The starting design was an antibody Fv modeled against a helical surface of a bacterial SUI1 domain-containing protein.

Target sequence: MSKGDIIYSSDGSGKNIAKKKKKASYADIVPSETTLKLRIEKKGRGGKSVTVVFELPENPEYFKKLSKSLKSLCGTGGSFKDNQIEIQGDQREKIRPHLEKLGFIVKG

Starting design: VH: QVQLVESGGGVVRPGRSLRLSCAASGFTFSDHDWNWVRQAPGKGLEWVAYIEHVLGITYYRDSVKGRFTISRDDSKNTLYLQMNSLRTEDTAVYYCARENWISIGPRYLYIITDVWGLGTTVTVSS VL: DIVMTQSPLSLSVTPGEPASISCRSSQSLSYTGIGNYLDWYLQKPGHSPQLLIYLGSKQFSGVPDRFSGSGSGTEYTLKISRVEAEDVGVYYCMQSRRVKLTFGQGTKLEIK

The two are predicted to dock like this:
Amino acid sequence: MSKGDIIYSSDGSGKNIAKKKKKASYADIVPSETTLKLRIEKKGRGGKSVTVVFELPENPEYFKKLSKSLKSLCGTGGSFKDNQIEIQGDQREKIRPHLEKLGFIVKG
Amino acid sequence: QVQLVESGGGVVRPGRSLRLSCAASGFTFSDHDWNWVRQAPGKGLEWVAYIEHVLGITYYRDSVKGRFTISRDDSKNTLYLQMNSLRTEDTAVYYCARENWISIGPRYLYIITDVWGLGTTVTVSS
Amino acid sequence: DIVMTQSPLSLSVTPGEPASISCRSSQSLSYTGIGNYLDWYLQKPGHSPQLLIYLGSKQFSGVPDRFSGSGSGTEYTLKISRVEAEDVGVYYCMQSRRVKLTFGQGTKLEIK
């Protein structure tokens, strides 16, 4: 951690006052109390499928990490933007059982 | 070759602590989720703890929650189990176990627990 | 928690004869499109567990064809068509539908 910066820390240590934008405090994500929704979107030439995980609770750091986990799980590209996760292809059949194993409630 | 070797077991009195290690070789350690599973003398297999490799989500059996901590060090290819406030019922052989993904056709995945360590023995007695 | 119940808890089998082990779960392990979240393990004397069958019925790499698994929903069976001396040990069913893995009590197989 650099001196004079307010830095997010998962262990609860490390605080500073800085000109940098403060990070928002978000509620912890508890999978068993969280509902995630899936849908398919068609994008681009040829109507390629994209799997969208949407209606996410607000916790961008958590869902950026989940996005990386889902890209790894599916072996494909994806992004996190507009508080949604996008994974290339129709990946619902890989994503749904994985999220359910982790304890999430999954609809769609 | 794929290999898992546990260490750190021993004989301790109730209330003491031990740290178990599981050293992995022959594959990419950081790509996998991990379990600790234990087996009391003459008894069956009992799941203890789990760690997910990306988010670091952890789960524990109720009887060890608050006393045991699963963790890992990807730079050392090593899984850990910190066991505090040990009780006689924690006496067991402790195994680390690797989860691996397999494909079911082009659209599905399944998780198997395909590699188990050799086990390390923990004895908690007064 | 998903409770796994095995029967019998002990078997004594003459070499060359078949053996059958049952496993029941407290809730369905079937998932449309994937299969059954039920795996079978053998723990030979003095060894760690080894995977035999996954998805209720698929043989893991290197497992002899005499081992077969069947079932769906809440009821599953492991069969050994002709028991050999190397098959002695304790057999466990396990569910992996949730992170909290749960095992049957084990079935000890001995050669008569």

Residues were numbered sequentially along each chain, with binder residues marked heavy or light. CDR-H2 lay against target Lys65, Leu66 and Ser69, while CDR-H3 reached from Leu73 to the helix bearing Glu93 and Lys101. The light chain met that helix at Pro97, Glu100 and Lys101. All structures and the effect of every change were computed, not measured.

The modeled complex suggested that changing heavy proline 106 to serine left binding about the same. Either residue only grazed target Lys94 from CDR-H3, and the starting sequence remained the working design.

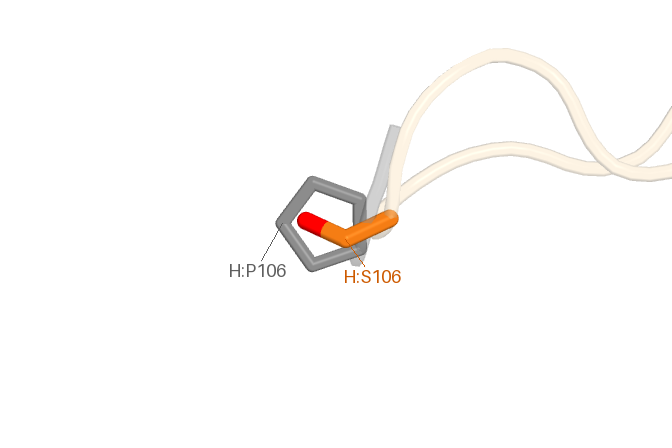
Heavy proline 106 to serine, with the old side chain gray and the new one orange; target residues, blue in close-ups, were too distant to draw. Here and below, any dashes link polar atoms that lie close in one sampled model; the text goes by what most predictions agree on, which may be fewer bonds.

Changing light arginine 97 to tryptophan was predicted to leave the binder far looser than the working design, and was not kept. This CDR-L3 arginine had formed a salt bridge with target Glu100, which a bulky, neutral ring cannot replace. That loss was a plausible cause, although the mutant could not be placed reliably on the target.

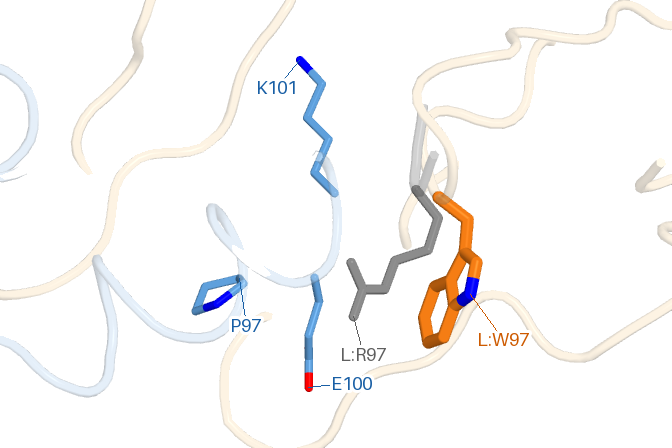
Light arginine 97 to tryptophan, overlaid on the earlier pose beside target Pro97, Glu100 and Lys101.

With heavy tyrosine 108 changed to arginine and heavy leucine 109 to tyrosine, the predicted hold loosened greatly, and the pair was dropped. In CDR-H3, the original tyrosine had rested against target Glu93, and the leucine against Leu73 and Lys94. The mutant's position was uncertain, and neither change could be blamed individually.

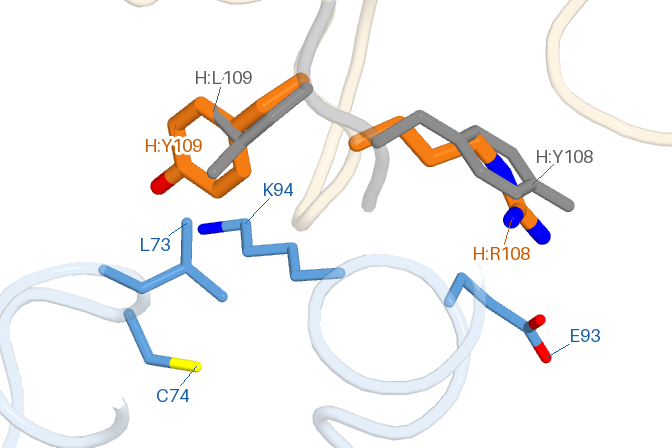
Heavy tyrosine 108 to arginine and leucine 109 to tyrosine, overlaid on the earlier pose near target Leu73, Cys74, Glu93 and Lys94.

Modeling indicated that heavy leucine 55 to valine tightened binding, and this mutant became the working design. Both CDR-H2 side chains lay against target Lys65 and Leu66, while light Tyr31 lost its hydrogen bond to target Glu100. The shorter valine may have fitted the helix more easily, but the contacts did not explain the gain.

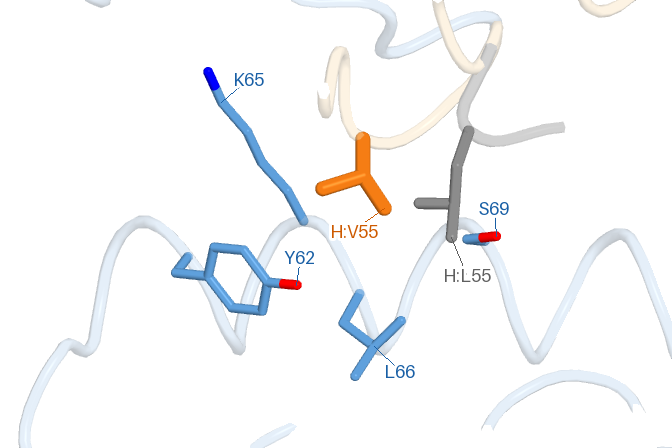
Heavy leucine 55 to valine beside target Tyr62, Lys65, Leu66 and Ser69.

Heavy isoleucine 57 to phenylalanine gave a binder expected to be far tighter than the working design, and was carried forward. Isoleucine had only brushed target Tyr62, whereas phenylalanine settled against Tyr62, Lys65 and Leu66. The broad ring probably let CDR-H2 cover a nonpolar patch formed by the tyrosine, the leucine and the lysine's hydrocarbon stem.

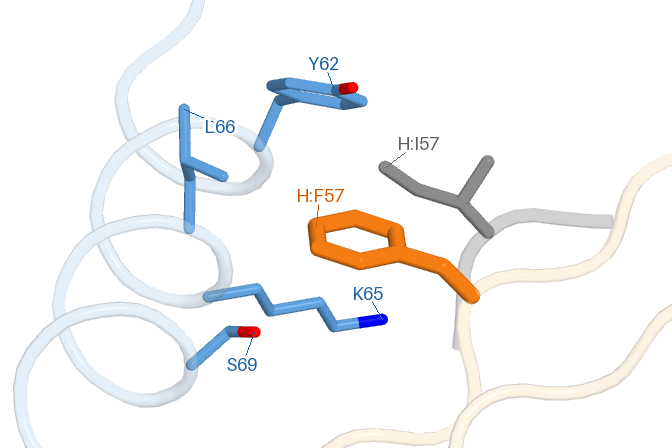
Heavy isoleucine 57 to phenylalanine beside target Tyr62, Lys65, Leu66 and Ser69.

With heavy arginine 107 changed to glycine and light arginine 97 to methionine, the computed hold weakened sharply, so both arginines stayed. They had formed salt bridges with target Glu93 and Glu100, respectively. Removing both positive charges probably left these acids without partners, but no dependable pose emerged and the two effects could not be separated.

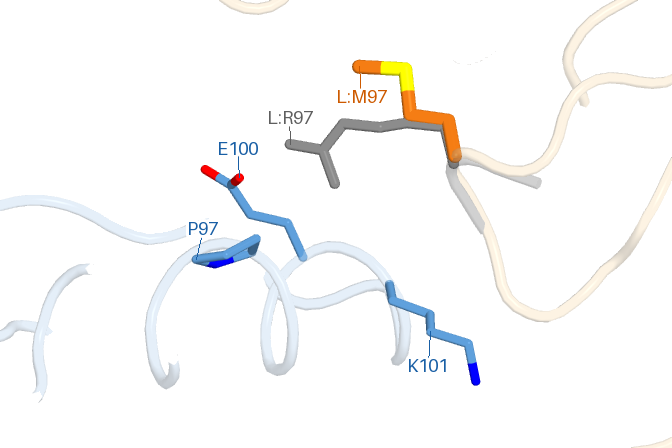
Light arginine 97 to methionine, overlaid on the earlier pose beside target Pro97, Glu100 and Lys101.

The modeled complex suggested that heavy isoleucine 111 to aspartate made little difference to binding, and the working design stood. This CDR-H3 position traded nonpolar contact with target Lys101 for a salt bridge to it. Lysine offers both a hydrocarbon stem and a charged tip, and the two interactions may have been of similar value.

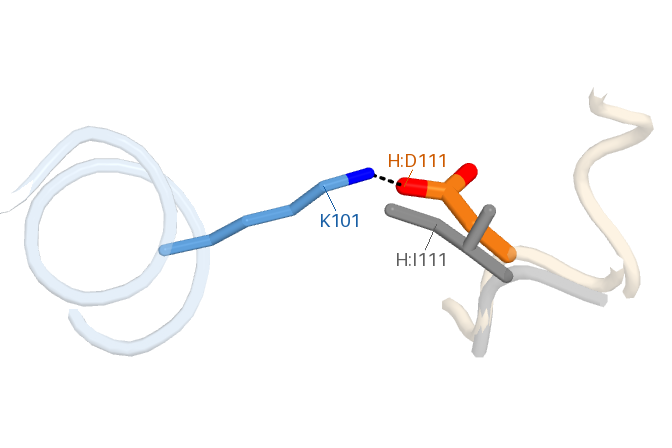
Heavy isoleucine 111 to aspartate beside target Lys101.

Changing heavy glutamate 52 to tyrosine and heavy phenylalanine 57 to glutamate was predicted to make the binder much looser, and neither change was retained. Heavy Glu52 had hydrogen-bonded to target Ser69, and heavy Phe57 had covered the patch around target Leu66. With no reliable pose for the mutant, a lost hydrogen bond and a charge on nonpolar surface both remained possible causes.

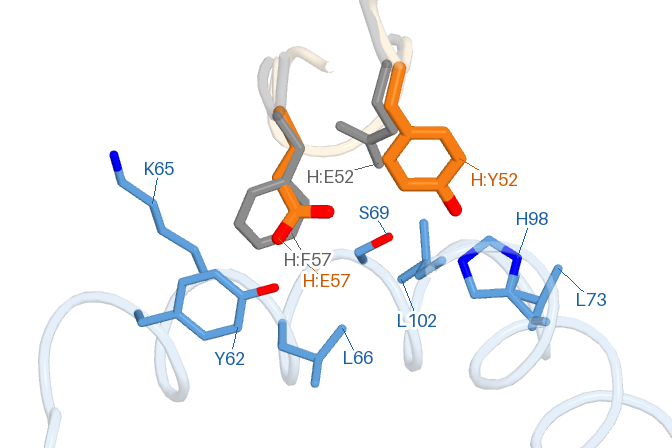
Heavy glutamate 52 to tyrosine and phenylalanine 57 to glutamate, overlaid on the earlier pose near target residues including Tyr62, Lys65, Leu66 and Ser69.

With heavy tryptophan 101 changed to arginine and heavy isoleucine 111 to aspartate, the predicted hold tightened, and both entered the working design. The CDR-H3 arginine kept the tryptophan's contact with target Leu73, lost that with His98, and sat near the like charge of target Lys101, to which the aspartate formed a salt bridge. Because the aspartate alone had made little difference, the gain appeared to need the arginine, though its contacts did not show why. The aspartate may have offset the repulsion.

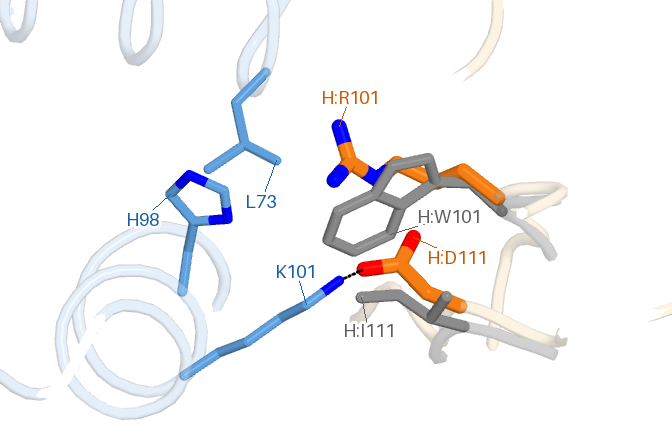
Heavy tryptophan 101 to arginine and isoleucine 111 to aspartate beside target Leu73, His98 and Lys101.

Modeling indicated that light valine 99 to aspartate loosened binding greatly, and the valine was kept. The backbone hydrogen bond from CDR-L3 to target Lys101 survived, but packing shifted from Lys101 and Leu102 to Gly103, and light Arg97 lost its packing against target Glu100. New contacts from heavy Asp33 and Tyr50 to target Lys101, and from light Tyr31 to target Arg96, did not compensate. A carboxylate probably suited this nonpolar site poorly.

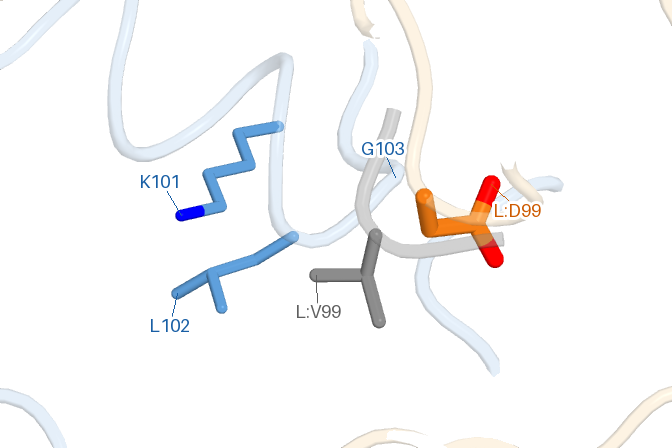
Light valine 99 to aspartate beside target Lys101, Leu102 and Gly103.

Returning heavy valine 55 to leucine gave a binder expected to be looser than the working design, so valine stayed. Both residues now lay against target Lys65 and Lys68. The contacts again offered no explanation, but the smaller side chain had been favored in two backgrounds.

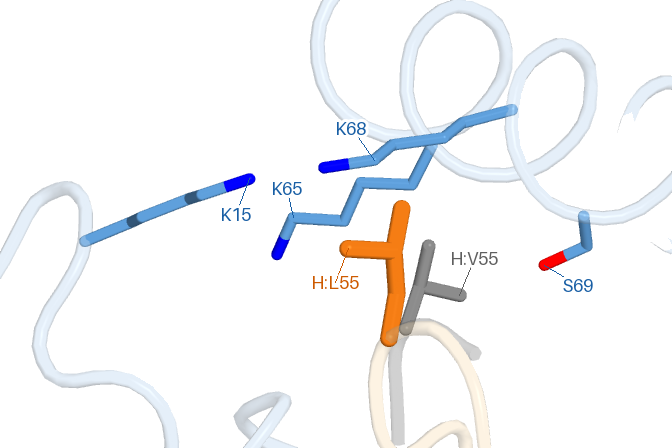
Heavy valine 55 to leucine, with the old binder overlaid on the new pose near target Lys15, Lys65, Lys68 and Ser69.

With heavy valine 54 changed to leucine and heavy tyrosine 59 to tryptophan, the computed hold loosened, and this CDR-H2 pair was set aside. The valine had touched target Lys68, Ser69 and Ser72, whereas leucine reached only Ser72. Tryptophan preserved the tyrosine's packing against target Leu102 and the hydrogen bond to its backbone. The lost contacts pointed toward heavy position 54, but neither change was tested alone.

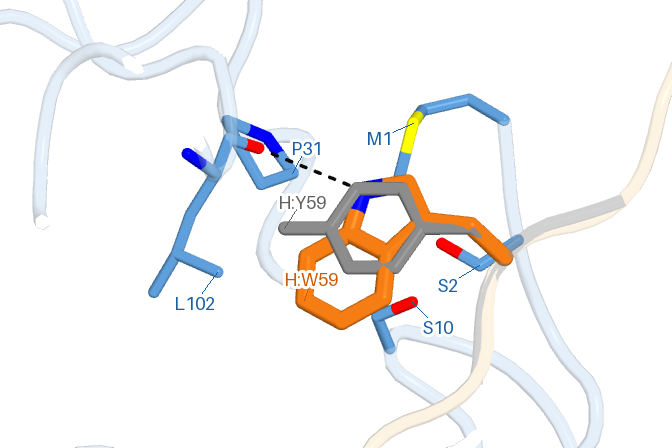
Heavy tyrosine 59 to tryptophan, with the old binder overlaid on the new pose near target Met1, Ser2, Ser10, Pro31 and Leu102.

The modeled complex suggested that heavy glutamate 99 to aspartate left binding essentially unchanged, and it was not adopted. The shorter CDR-H3 acid lost the salt bridge to target Lys101 and made no lasting target contact. That bridge may have been dispensable because heavy Asp111 also paired with the lysine.

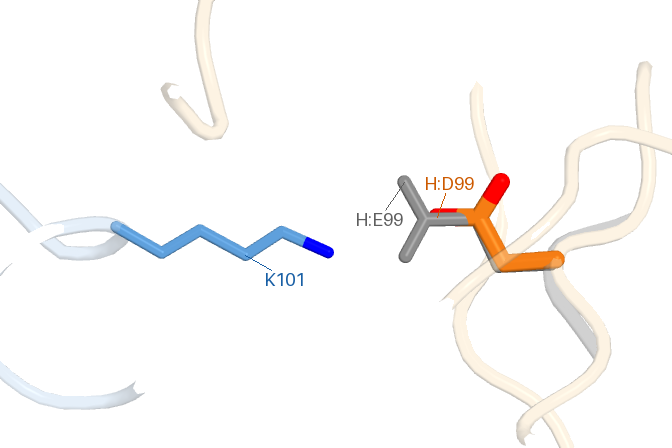
Heavy glutamate 99 to aspartate beside target Lys101.

Changing heavy arginine 107 to valine and light serine 30 to aspartate gave predicted binding on par with the working design, which was retained. Valine still touched target Glu93 but formed no salt bridge, and light position 30 in CDR-L1 had no steady contact either way. Light Arg98 gained a hydrogen bond to the backbone of target Glu100, while light Ile34 lost contact with target Pro97. The Glu93 bridge thus seemed nonessential, although compensation was possible.

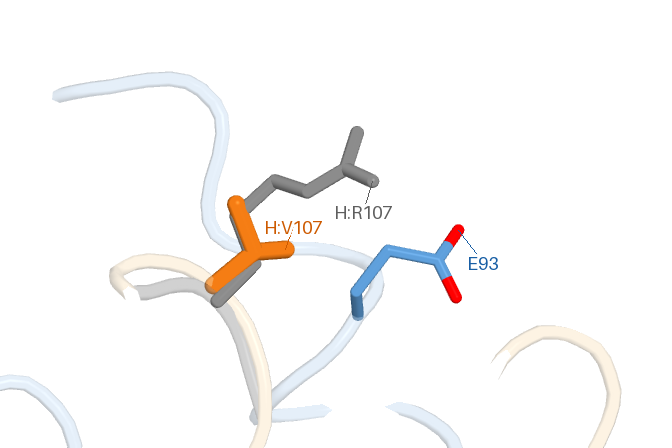
Heavy arginine 107 to valine beside target Glu93.

The best design overall carried four heavy-chain changes: leucine 55 to valine, isoleucine 57 to phenylalanine, tryptophan 101 to arginine and isoleucine 111 to aspartate. It was predicted to bind far more tightly than the start, and its interface was modeled with confidence.

Final design: VH: QVQLVESGGGVVRPGRSLRLSCAASGFTFSDHDWNWVRQAPGKGLEWVAYIEHVVGFTYYRDSVKGRFTISRDDSKNTLYLQMNSLRTEDTAVYYCARENRISIGPRYLYDITDVWGLGTTVTVSS VL: DIVMTQSPLSLSVTPGEPASISCRSSQSLSYTGIGNYLDWYLQKPGHSPQLLIYLGSKQFSGVPDRFSGSGSGTEYTLKISRVEAEDVGVYYCMQSRRVKLTFGQGTKLEIK

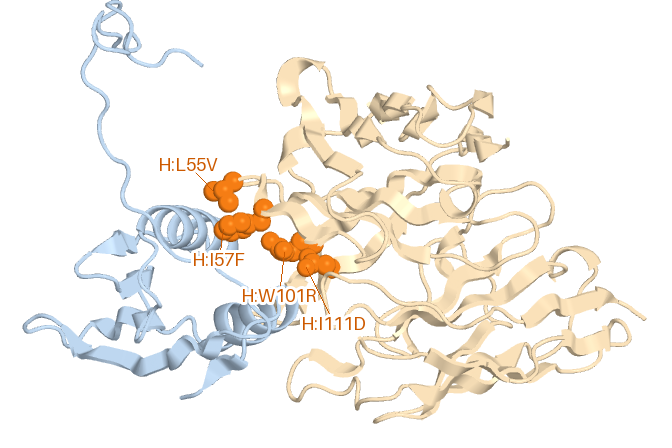
The whole final complex, with the target pale blue, the binder pale orange and side chains differing from the start as orange spheres.

Along the target helix from Tyr62 to Leu73, the predictions favored an aromatic ring at heavy 57 and a compact valine at heavy 55, with heavy Glu52, Val54 and Leu109 supplying further contacts. Along the helix bearing target Glu100 and Lys101, they favored a positive arginine at light 97 and a small nonpolar residue at light 99. Heavy Arg101, between the helices, was favored in company with heavy Asp111. Heavy positions 99, 106 and 107 each tolerated a substitution, so not every salt bridge appeared to matter equally. The predictions argued against tryptophan at light 97, an acid at light 99 and leucine at heavy 55. They also disfavored, as pairs, removing the arginines facing target Glu93 and Glu100, enlarging heavy 54 and 59, combining heavy Tyr52 with Glu57, and combining heavy Arg108 with Tyr109.